# Design review: a helical minibinder for an SMI1/KNR4 family protein

The binder covers a mixed surface of loops, strands and a short stretch of helix on its target, an SMI1/KNR4 family protein from Bacteroidota. Phenylalanines and leucines form a hydrophobic patch, flanked by a loop bearing an isoleucine and by a largely acidic rim. All structures and binding outcomes here are computed, and none of these binders has been made or tested.

Target sequence: MLKLKELREKWVIENTLYGSAADPEYLRSFQKENNVIIPEDLMTYFKSLNGTGGECTNELYEFYSIDRIVKVKDEFKNKKGIPDYKGLLAINEISKLYVFANFTFDLFVYAIKLYPDFSDENEVYILCGEKYQKIANSFSEFVELYLNDAKELYFPTRE

Starting binder sequence: MKKRAEEIFERMKNYTEIIKELTDSEDDDIELFEEVVQEVYDFLFDYRDLMRELRKKYKDEETKELIEELRASIKEFLKNFEKFLKKVEKLQ

The predicted pose of the binder on its target:
């Protein structure tokens, strides 16, 4: 179950509640153009909080509004930098991942797998350059990790 | 907690000076720039950990003021860091 009220309360307390409800027509268009179904929990999130409004949270997360949600491959295909995400673009496991949040200018990127048909799971990954790891099976589970400051949200600082 | 915040402010000031200088210079030493980026990321993890600790006491007025001061400072720092990252991107 999505802990939407707790997420909202956290962002209120942190004075980072800047997102606004997504246009339902935009949500339908996103699904058609990308041939995906947005799961109900993520849909509820977009219809309410819809990201952090272009701001970072106190802990340096930026959550995206629906208009910034893009495939990992599209986001990084023409980008250089540190970390360098180029090595992930050919990996099949990363296909169909859509970026919905980052930590500190894409040091870590959080992305969710979206399917063309109903799925019981929408896997969430953390990405850092060429490293990737599944950390949740739904947006709701990712929000639980986030609200609990879970270790799964980070790769070790000393690698 | 106040000492830890003072250390974070001092590190932020020092890194701001370093990254501004490197951003504005004609220097193209990519190995140095990558090392600086890594050091800044390590610093940002320490900043995040401090903000998590402060959030536990967010109702205390002194803590609220400290959080707001840190937020304002980090916002400015991140603007400078973003410019530096764009320079690094161009050199790659």
């Amino acid at each position: 179950m999505l802990k939407l009220k707790e997420l909202r309360e956290k962002w209120v307390i942190e004075n980072t509640l800047y997102g606004s409800a997504a246009d339902p027509e935009y949500l339908r268009s996103f699904q058609k153009e990308n041939n995906v179904i947005i799961p109900e929990d993520l849909m509820t999130y977009f219809k309410s909080l819809n990201g952090t409004g272009g701001e970072c949270t106190n802990e340096l997360y930026e959550f995206y509004s629906i208009d910034r949600i893009v495939k990992v491959k599209d986001e990084f295909k023409n980008k250089k930098g540190i970390p360098d995400y180029k090595g992930l673009l050919a990996i099949n496991e990363i296909s169909k991942l859509y970026v919905f949040a980052n930590f500190t200018f894409d040091l870590f990127v959080y992305a969710i797998k979206l399917y063309p048909d109903f799925s019981d799971e929408n896997e969430v990954y953390i990405l850092c350059g060429e490293k990737y790891q599944k950390i949740a099976n739904s947006f709701s589970e990712f929000v639980e990790l986030y609200l609990n400051d879970a270790k799964e949200l980070y790769f070790p600082t000393r690698e | 907690m106040k000492k830890r915040a003072e250390e974070i402010f001092e590190r932020m000031k020092n890194y701001t000076e370093i990254i501004k200088e490197l951003t504005d210079s004609e220097d193209d030493d990519i190995e140095l720039f990558e090392e600086v980026v890594q050091e800044v990321y390590d610093f940002l993890f320490d900043y995040r950990d401090l903000m998590r600790e402060l959030r536990k006491k967010y109702k205390d007025e002194e803590t609220k003021e400290l959080i707001e001061e840190l937020r304002a400072s980090i916002k400015e720092f991140l603007k400078n860091f973003e410019k530096f990252l764009k320079k690094v991107e161009k050199l790659q």

The binder has 92 residues and meets the target mainly through its second and third helices. Each variant is built on the running best, initially the starting design, and compared with it.

## The acidic rim and the isoleucine loop

The first variant combines R52H and Y58M. Binder Arg52, on helix 2, forms salt bridges with target Glu59 and Asp149, while Tyr58, in the following loop, rests on target Ile13. The pair is predicted to bind more weakly. Met58 keeps the Ile13 contact, and His52 still touches both acids and hydrogen bonds to Asp149. The salt bridges are gone, however, so a mostly neutral histidine is probably a poor substitute here.

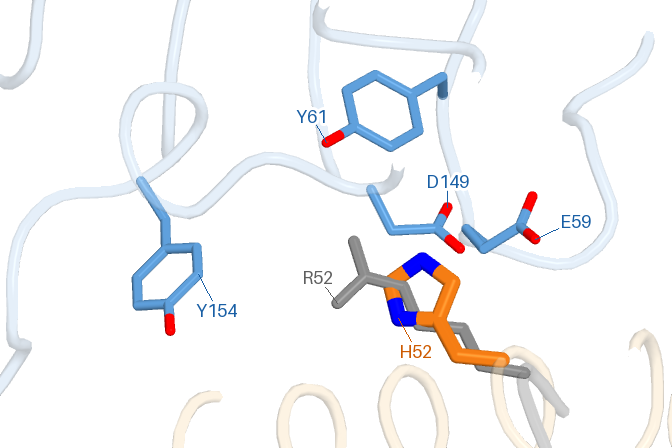
R52H near target Glu59, Tyr61, Asp149 and Tyr154, with the old side chain in gray, the new one in orange and target residues in blue. Here and below, any dashes link polar atoms that lie close in one sampled model; some don't hold up in repeat predictions, and the text doesn't count them.

E34D shortens a helix 2 side chain lying against target Ile82, and L85I reshapes a helix 3 side chain lying against target Phe105. This variant scores below the starting design. Asp34 only grazes Ile82, Ile85 has no lasting target contact, and binder Gln92 loses its hold on target Gly81. Both mutations are conservative, but they appear to sacrifice reach.

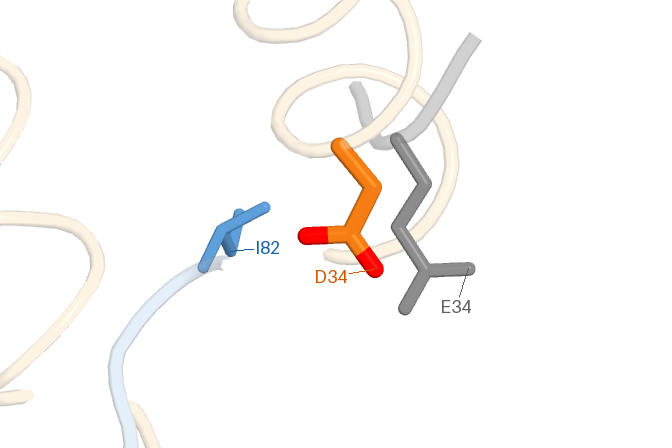
E34D beside target Ile82.

R52K and L85F replace the binder arginine that pairs with target Glu59 and Asp149 and the leucine that meets target Phe105. Together they are expected to reduce affinity. Lys52 bridges to Asp149 alone, binder Arg55 loses its own bridge to that acid, and Phe85 contacts target Ile82 instead of Phe105. Either the thinner charge network or the shifted packing could be responsible.

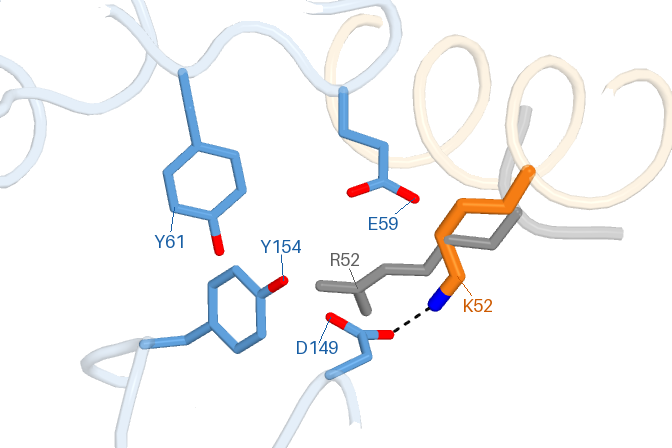
R52K with target Glu59, Tyr61, Asp149 and Tyr154.

R48E and R52E reverse two charges on helix 2, where Arg48 lies against target Glu59, Phe103 and Tyr154, and Arg52 pairs with target Glu59 and Asp149. The result scores far below the starting design. No reliable binding pose emerges, so new contacts cannot be described. Repulsion between the added glutamates and the acidic rim is a likely cause.

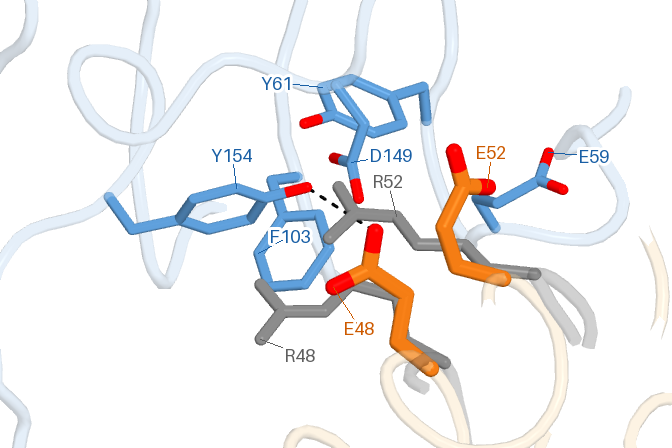
R48E and R52E with target Glu59, Tyr61, Phe103, Asp149 and Tyr154.

## The hydrophobic patch and its borders

F81L alters a helix 3 contact with target Phe105, while Q92I replaces the binder's last residue, which hydrogen bonds to the backbone of target Gly81. Predicted binding is essentially unchanged, and the starting design stays. Leu81 still reaches Phe105, and Ile92 trades the hydrogen bond for packing against target Lys80 and Gly81. Both positions seem tolerant, although opposing effects could cancel.

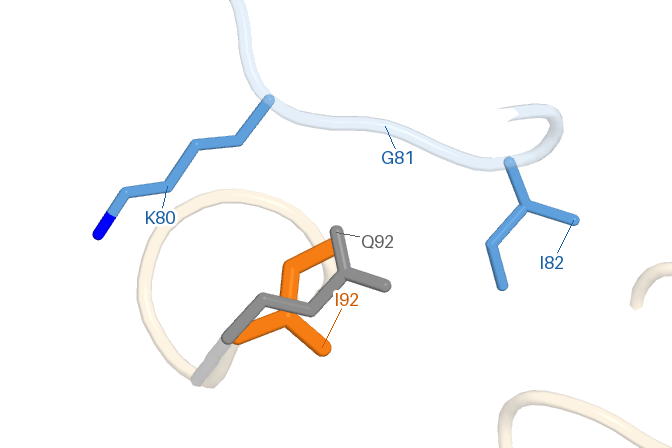
Q92I alongside target Lys80, Gly81 and Ile82.

Y41A comes with E89P. Binder Tyr41, on helix 2, hydrogen bonds to the backbone of target Ile82 and touches Thr104 and Leu107; binder Glu89 leans on target Lys80. The pair is predicted to destabilize the complex greatly. Ala41 retains only Leu107, and Pro89 touches target Lys80 and Gly81. Removing the ring probably leaves a gap, but proline may also distort the end of helix 3.

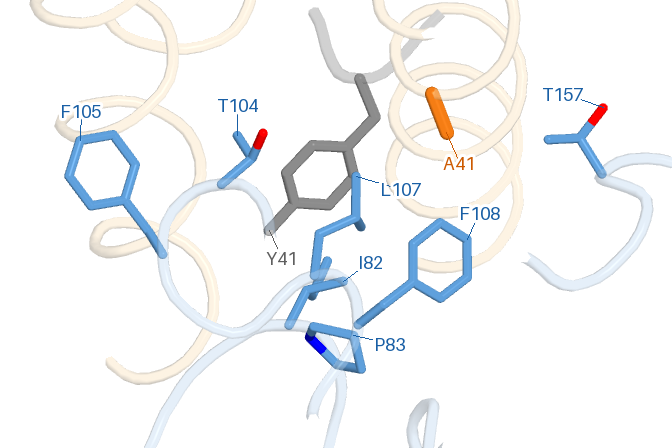
Y41A among target residues including Ile82, Pro83, Thr104 and Leu107.

With E34L and R55K, the changes fall on the binder glutamate beside target Ile82 and on a helix 2 arginine that bridges to target Glu14, Glu59 and Asp149. Weaker binding is predicted. Leu34 stays on Ile82, but Lys55 misses Asp149, and contacts with target Ile13 and Gly81 disappear elsewhere. Lysine may be less able than arginine's broad guanidinium group to engage several acids at once.

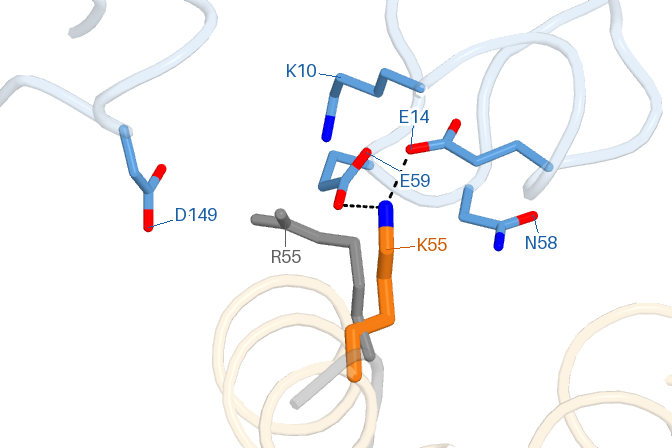
R55K amid target Lys10, Glu14, Asn58, Glu59 and Asp149.

Y41F removes the hydroxyl that bonds to the backbone of target Ile82. Its partner, R71K, replaces a helix 3 arginine that hydrogen bonds to target Asn58 and the backbones of Glu14 and Asn15. The variant scores above the starting design and becomes the running best. Phe41 contacts target Leu107, while Lys71 keeps the Glu14 bond and still touches Asn58. These reduced contacts do not explain the gain, though they suggest that the lost hydrogen bonds are dispensable.

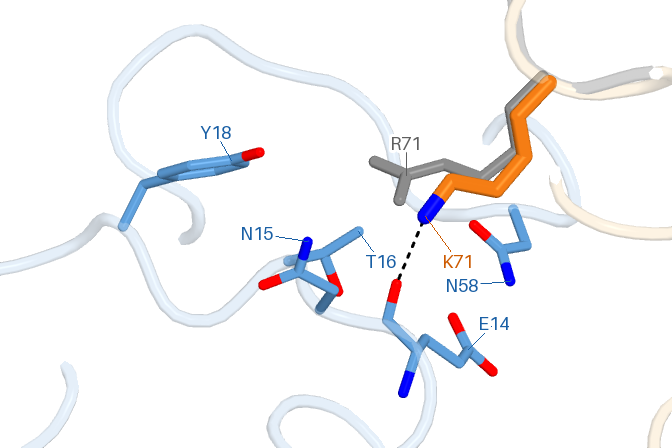
R71K near target Glu14, Asn15, Thr16, Tyr18 and Asn58.

Y58H and F81M exchange the binder rings that sit on target Ile13 and Phe105, respectively. They are expected to enhance affinity, and both are carried forward. His58 and Met81 keep the same partners. Elsewhere, binder Phe41 gains target Ile82 and Pro83, and binder Leu44 shifts from target Thr104 to Phe105, although Lys71 loses its backbone bond. Better seating on the hydrophobic surface may be the reason, but neither mutation can be credited alone.

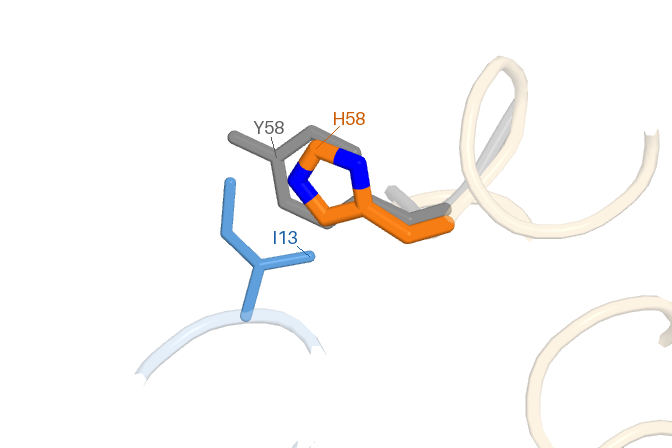
Y58H next to target Ile13.

F41D and R48N both fall on helix 2. In the running best, Phe41 contacts target Ile82, Pro83 and Leu107, and Arg48 lies along target Glu59, Tyr61 and Phe103. This variant scores far below it and cannot be placed on the target with confidence. Burying a carboxylate among nonpolar residues is probably costly, and asparagine lacks both the length and the charge of arginine.

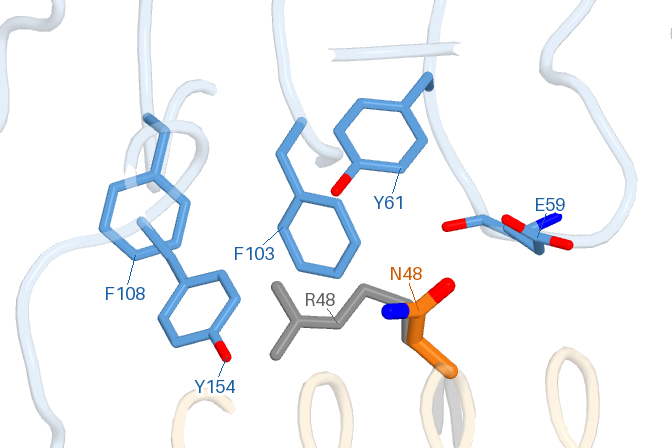
R48N, with the variant laid onto the earlier design's pose, near target Glu59, Tyr61, Phe103, Phe108 and Tyr154.

R55Q neutralizes the binder arginine now bridging to target Glu59 and Asp149, and E82M replaces a helix 3 glutamate that only brushes target Phe105. Predicted affinity holds about level, so neither is kept. Gln55 hydrogen bonds to target Asn58 and Glu59, Met82 settles against Phe105, and binder Arg48 picks up a bridge to Asp149. These gains may offset the lost charge.

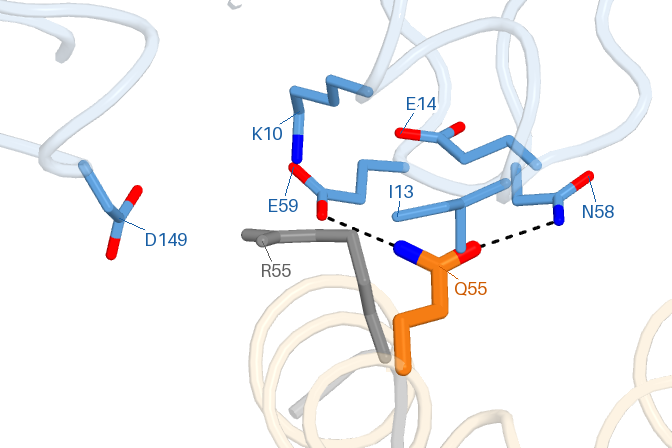
R55Q with target Lys10, Ile13, Glu14, Asn58, Glu59 and Asp149.

F41Q and Q92H change the binder ring that meets target Ile82, Pro83 and Leu107 and the glutamine bonded to target Gly81. The variant is predicted to bind much more weakly. Gln41 holds only Leu107, His92 touches target Lys80, and binder Phe45 slips off Leu107. Since position 92 accepts isoleucine in an earlier variant, loss of the ring is the likelier cause.

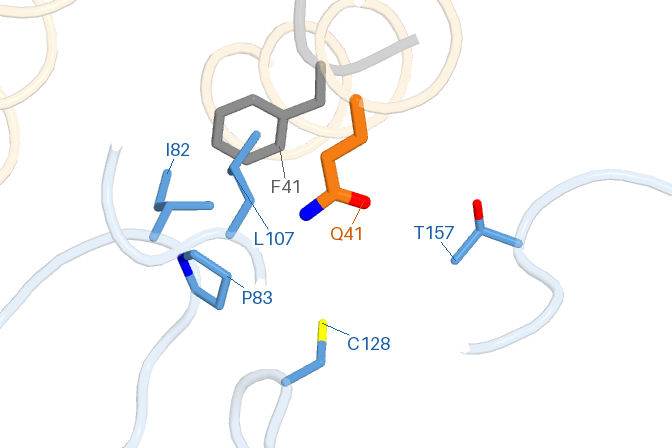
F41Q among target Ile82, Pro83, Leu107, Cys128 and Thr157.

Q38Y and F45L lie on either side of binder Phe41. Gln38 has no consistent target contact, whereas Phe45 touches target Phe103, Leu107, Phe108 and Thr157. The combination is predicted to stabilize the complex and becomes the running best. Tyr38 reaches target Ile82, Leu45 keeps Phe103 and Leu107, and binder Arg55 adds a contact with target Ile13. Extra coverage of Ile82 could account for the gain, as could an easier fit for leucine.

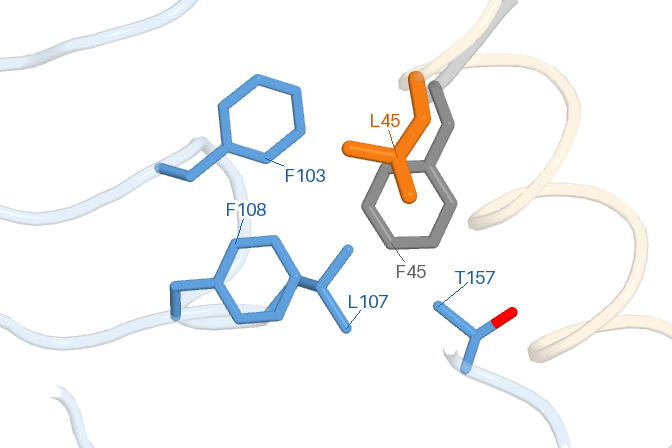
F45L facing target Phe103, Leu107, Phe108 and Thr157.

## Around target Leu60 and the neighboring acids

R48K is paired with L78F. Binder Arg48 lies against target Glu59 and Phe103 and now hydrogen bonds to Tyr61; Leu78, on helix 3, meets target Phe105. The variant scores about even with the running best and is not adopted. Lys48 bridges to target Asp149 and hydrogen bonds to Tyr154, and Phe78 adds target Leu60. Binder Arg55 loses its bridges to Glu59 and Asp149, which may cancel those gains.

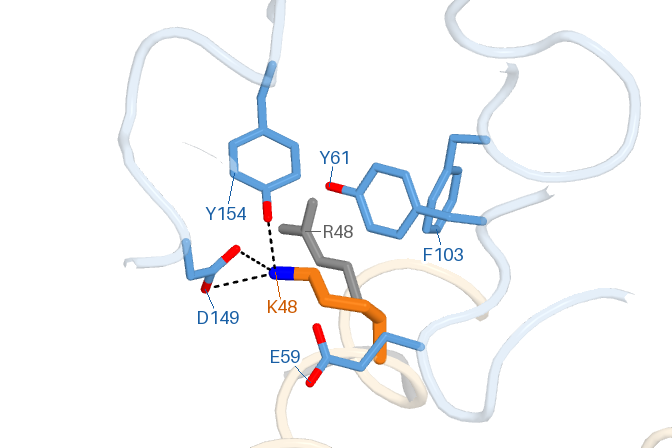
R48K beside target Glu59, Tyr61, Phe103, Asp149 and Tyr154.

L44H and L78F replace two binder leucines that share target Phe105, with Leu44 on helix 2 also touching target Leu60 and Phe103. Affinity is expected to fall. His44 hydrogen bonds to target Thr104 but leaves Phe103, Phe78 again spans Leu60 and Phe105, and binder Leu45 loses target Leu107. A polar ring in the hydrophobic patch is the more plausible liability, given that L78F also occurs in a neutral variant.

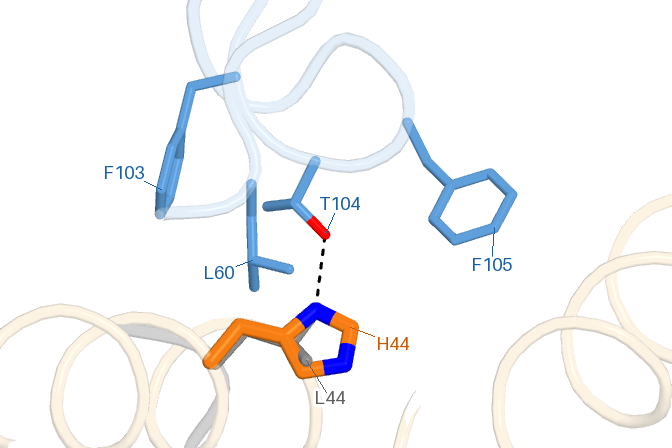
L44H against target Leu60, Phe103, Thr104 and Phe105.

Another variant joins L44H to R55Y. Binder Leu44 sits on target Leu60, Phe103 and Phe105, and Arg55 bridges to target Glu14, Glu59 and Asp149. These mutations are predicted to destabilize the complex. His44 again trades Phe103 for Thr104, and binder Leu45 again loses target Leu107. Tyr55 touches target Ile13 and Glu14 and hydrogen bonds to Asn58. The new bonds apparently do not repay the lost packing and salt bridges.

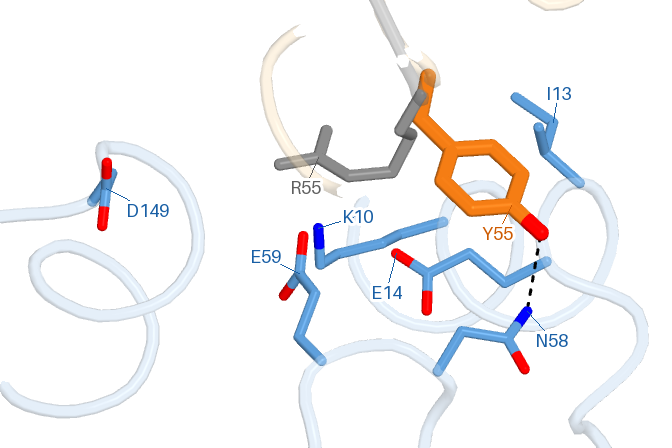
R55Y, in the variant with L44H, near target Lys10, Ile13, Glu14, Asn58, Glu59 and Asp149.

R55Y with L78F leaves binder Leu44 in place, changing the arginine among the rim acids and the helix 3 leucine on target Phe105. It scores below the running best. Tyr55 again bonds to target Asn58, and Phe78 covers target Leu60 and Phe105. Both variants containing Tyr55 fall short, which suggests that a bulky neutral ring suits this site poorly, though the mutation is never tried alone.

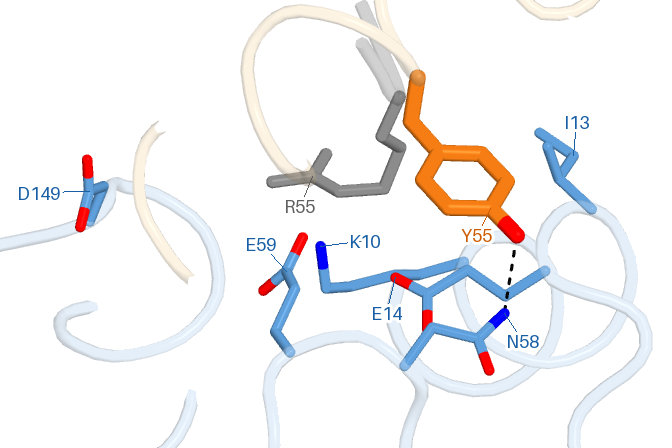
R55Y, in the variant with L78F, near target Lys10, Ile13, Glu14, Asn58, Glu59 and Asp149.

Y47E and R52S alter helix 2 where Tyr47 covers target Leu60 and Arg52 pairs with target Asp149. A large drop in affinity is predicted. Glu47 hardly reaches target Asn58 or Leu60, and Ser52 offers Asp149 a hydrogen bond in place of the salt bridge. The variant probably suffers both from uncovering Leu60 and from bringing a more negative helix to an acidic surface.

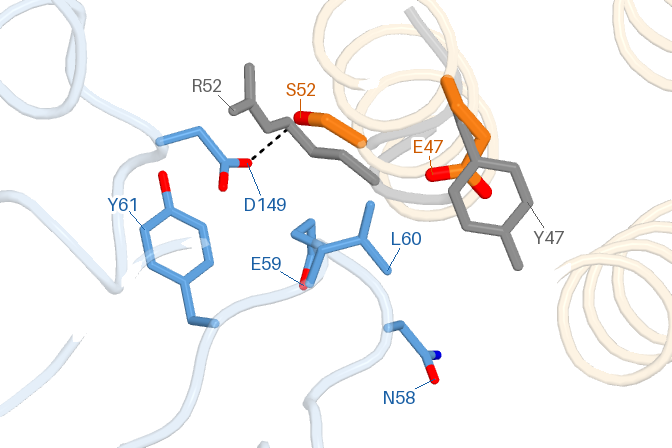
R52S and Y47E with target Asn58, Glu59, Leu60, Tyr61 and Asp149.

## The interface as a whole

The best design overall carries Q38Y, Y41F, F45L, Y58H, R71K and F81M. It scores far above the starting design, and its interface is predicted with confidence.

Final binder sequence: MKKRAEEIFERMKNYTEIIKELTDSEDDDIELFEEVVYEVFDFLLDYRDLMRELRKKHKDEETKELIEELKASIKEFLKNMEKFLKKVEKLQ

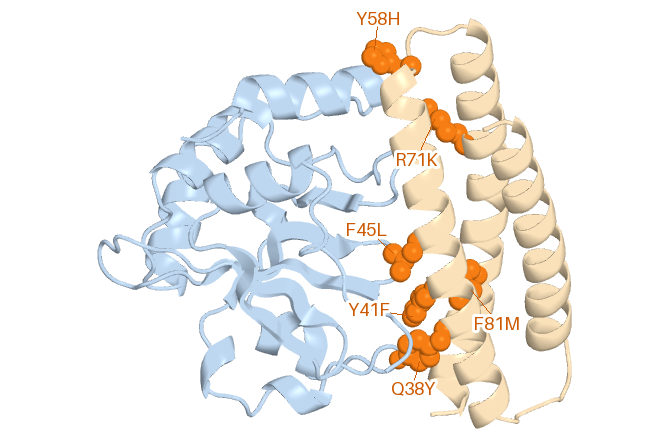
The final complex, with the target in pale blue, the binder in pale orange and side chains that differ from the start as orange spheres.

The predictions favor a nonpolar face on helix 2. Binder position 41 appears to need a large hydrophobic side chain, with phenylalanine meeting target Ile82, Pro83 and Leu107. Binder Leu44, Leu45 and Tyr47 cover target Leu60, Phe103, Phe105 and Leu107 between them, while binder Val37, Tyr38 and Val88 gather around target Ile82. From helix 3, Leu78, Met81 and Leu85 close in on target Phe105.

At the rim, the predictions favor long, positive side chains at binder positions 48, 52 and 55, facing target Glu14, Glu59 and Asp149. The case is clearest for Arg52, since every variant replacing it scores lower. Lysine at 48 and glutamine at 55 each appear in a variant with little predicted change.

Because the mutations all come in pairs, preferences at single positions remain inferences. Within that limit, the predictions argue against small or polar residues at binder position 41, histidine at 44, tyrosine at 55 and replacements for Leu85 that leave target Phe105. They also weigh heavily against added negative charge at binder positions 47, 48 and 52, beside the target's acidic rim.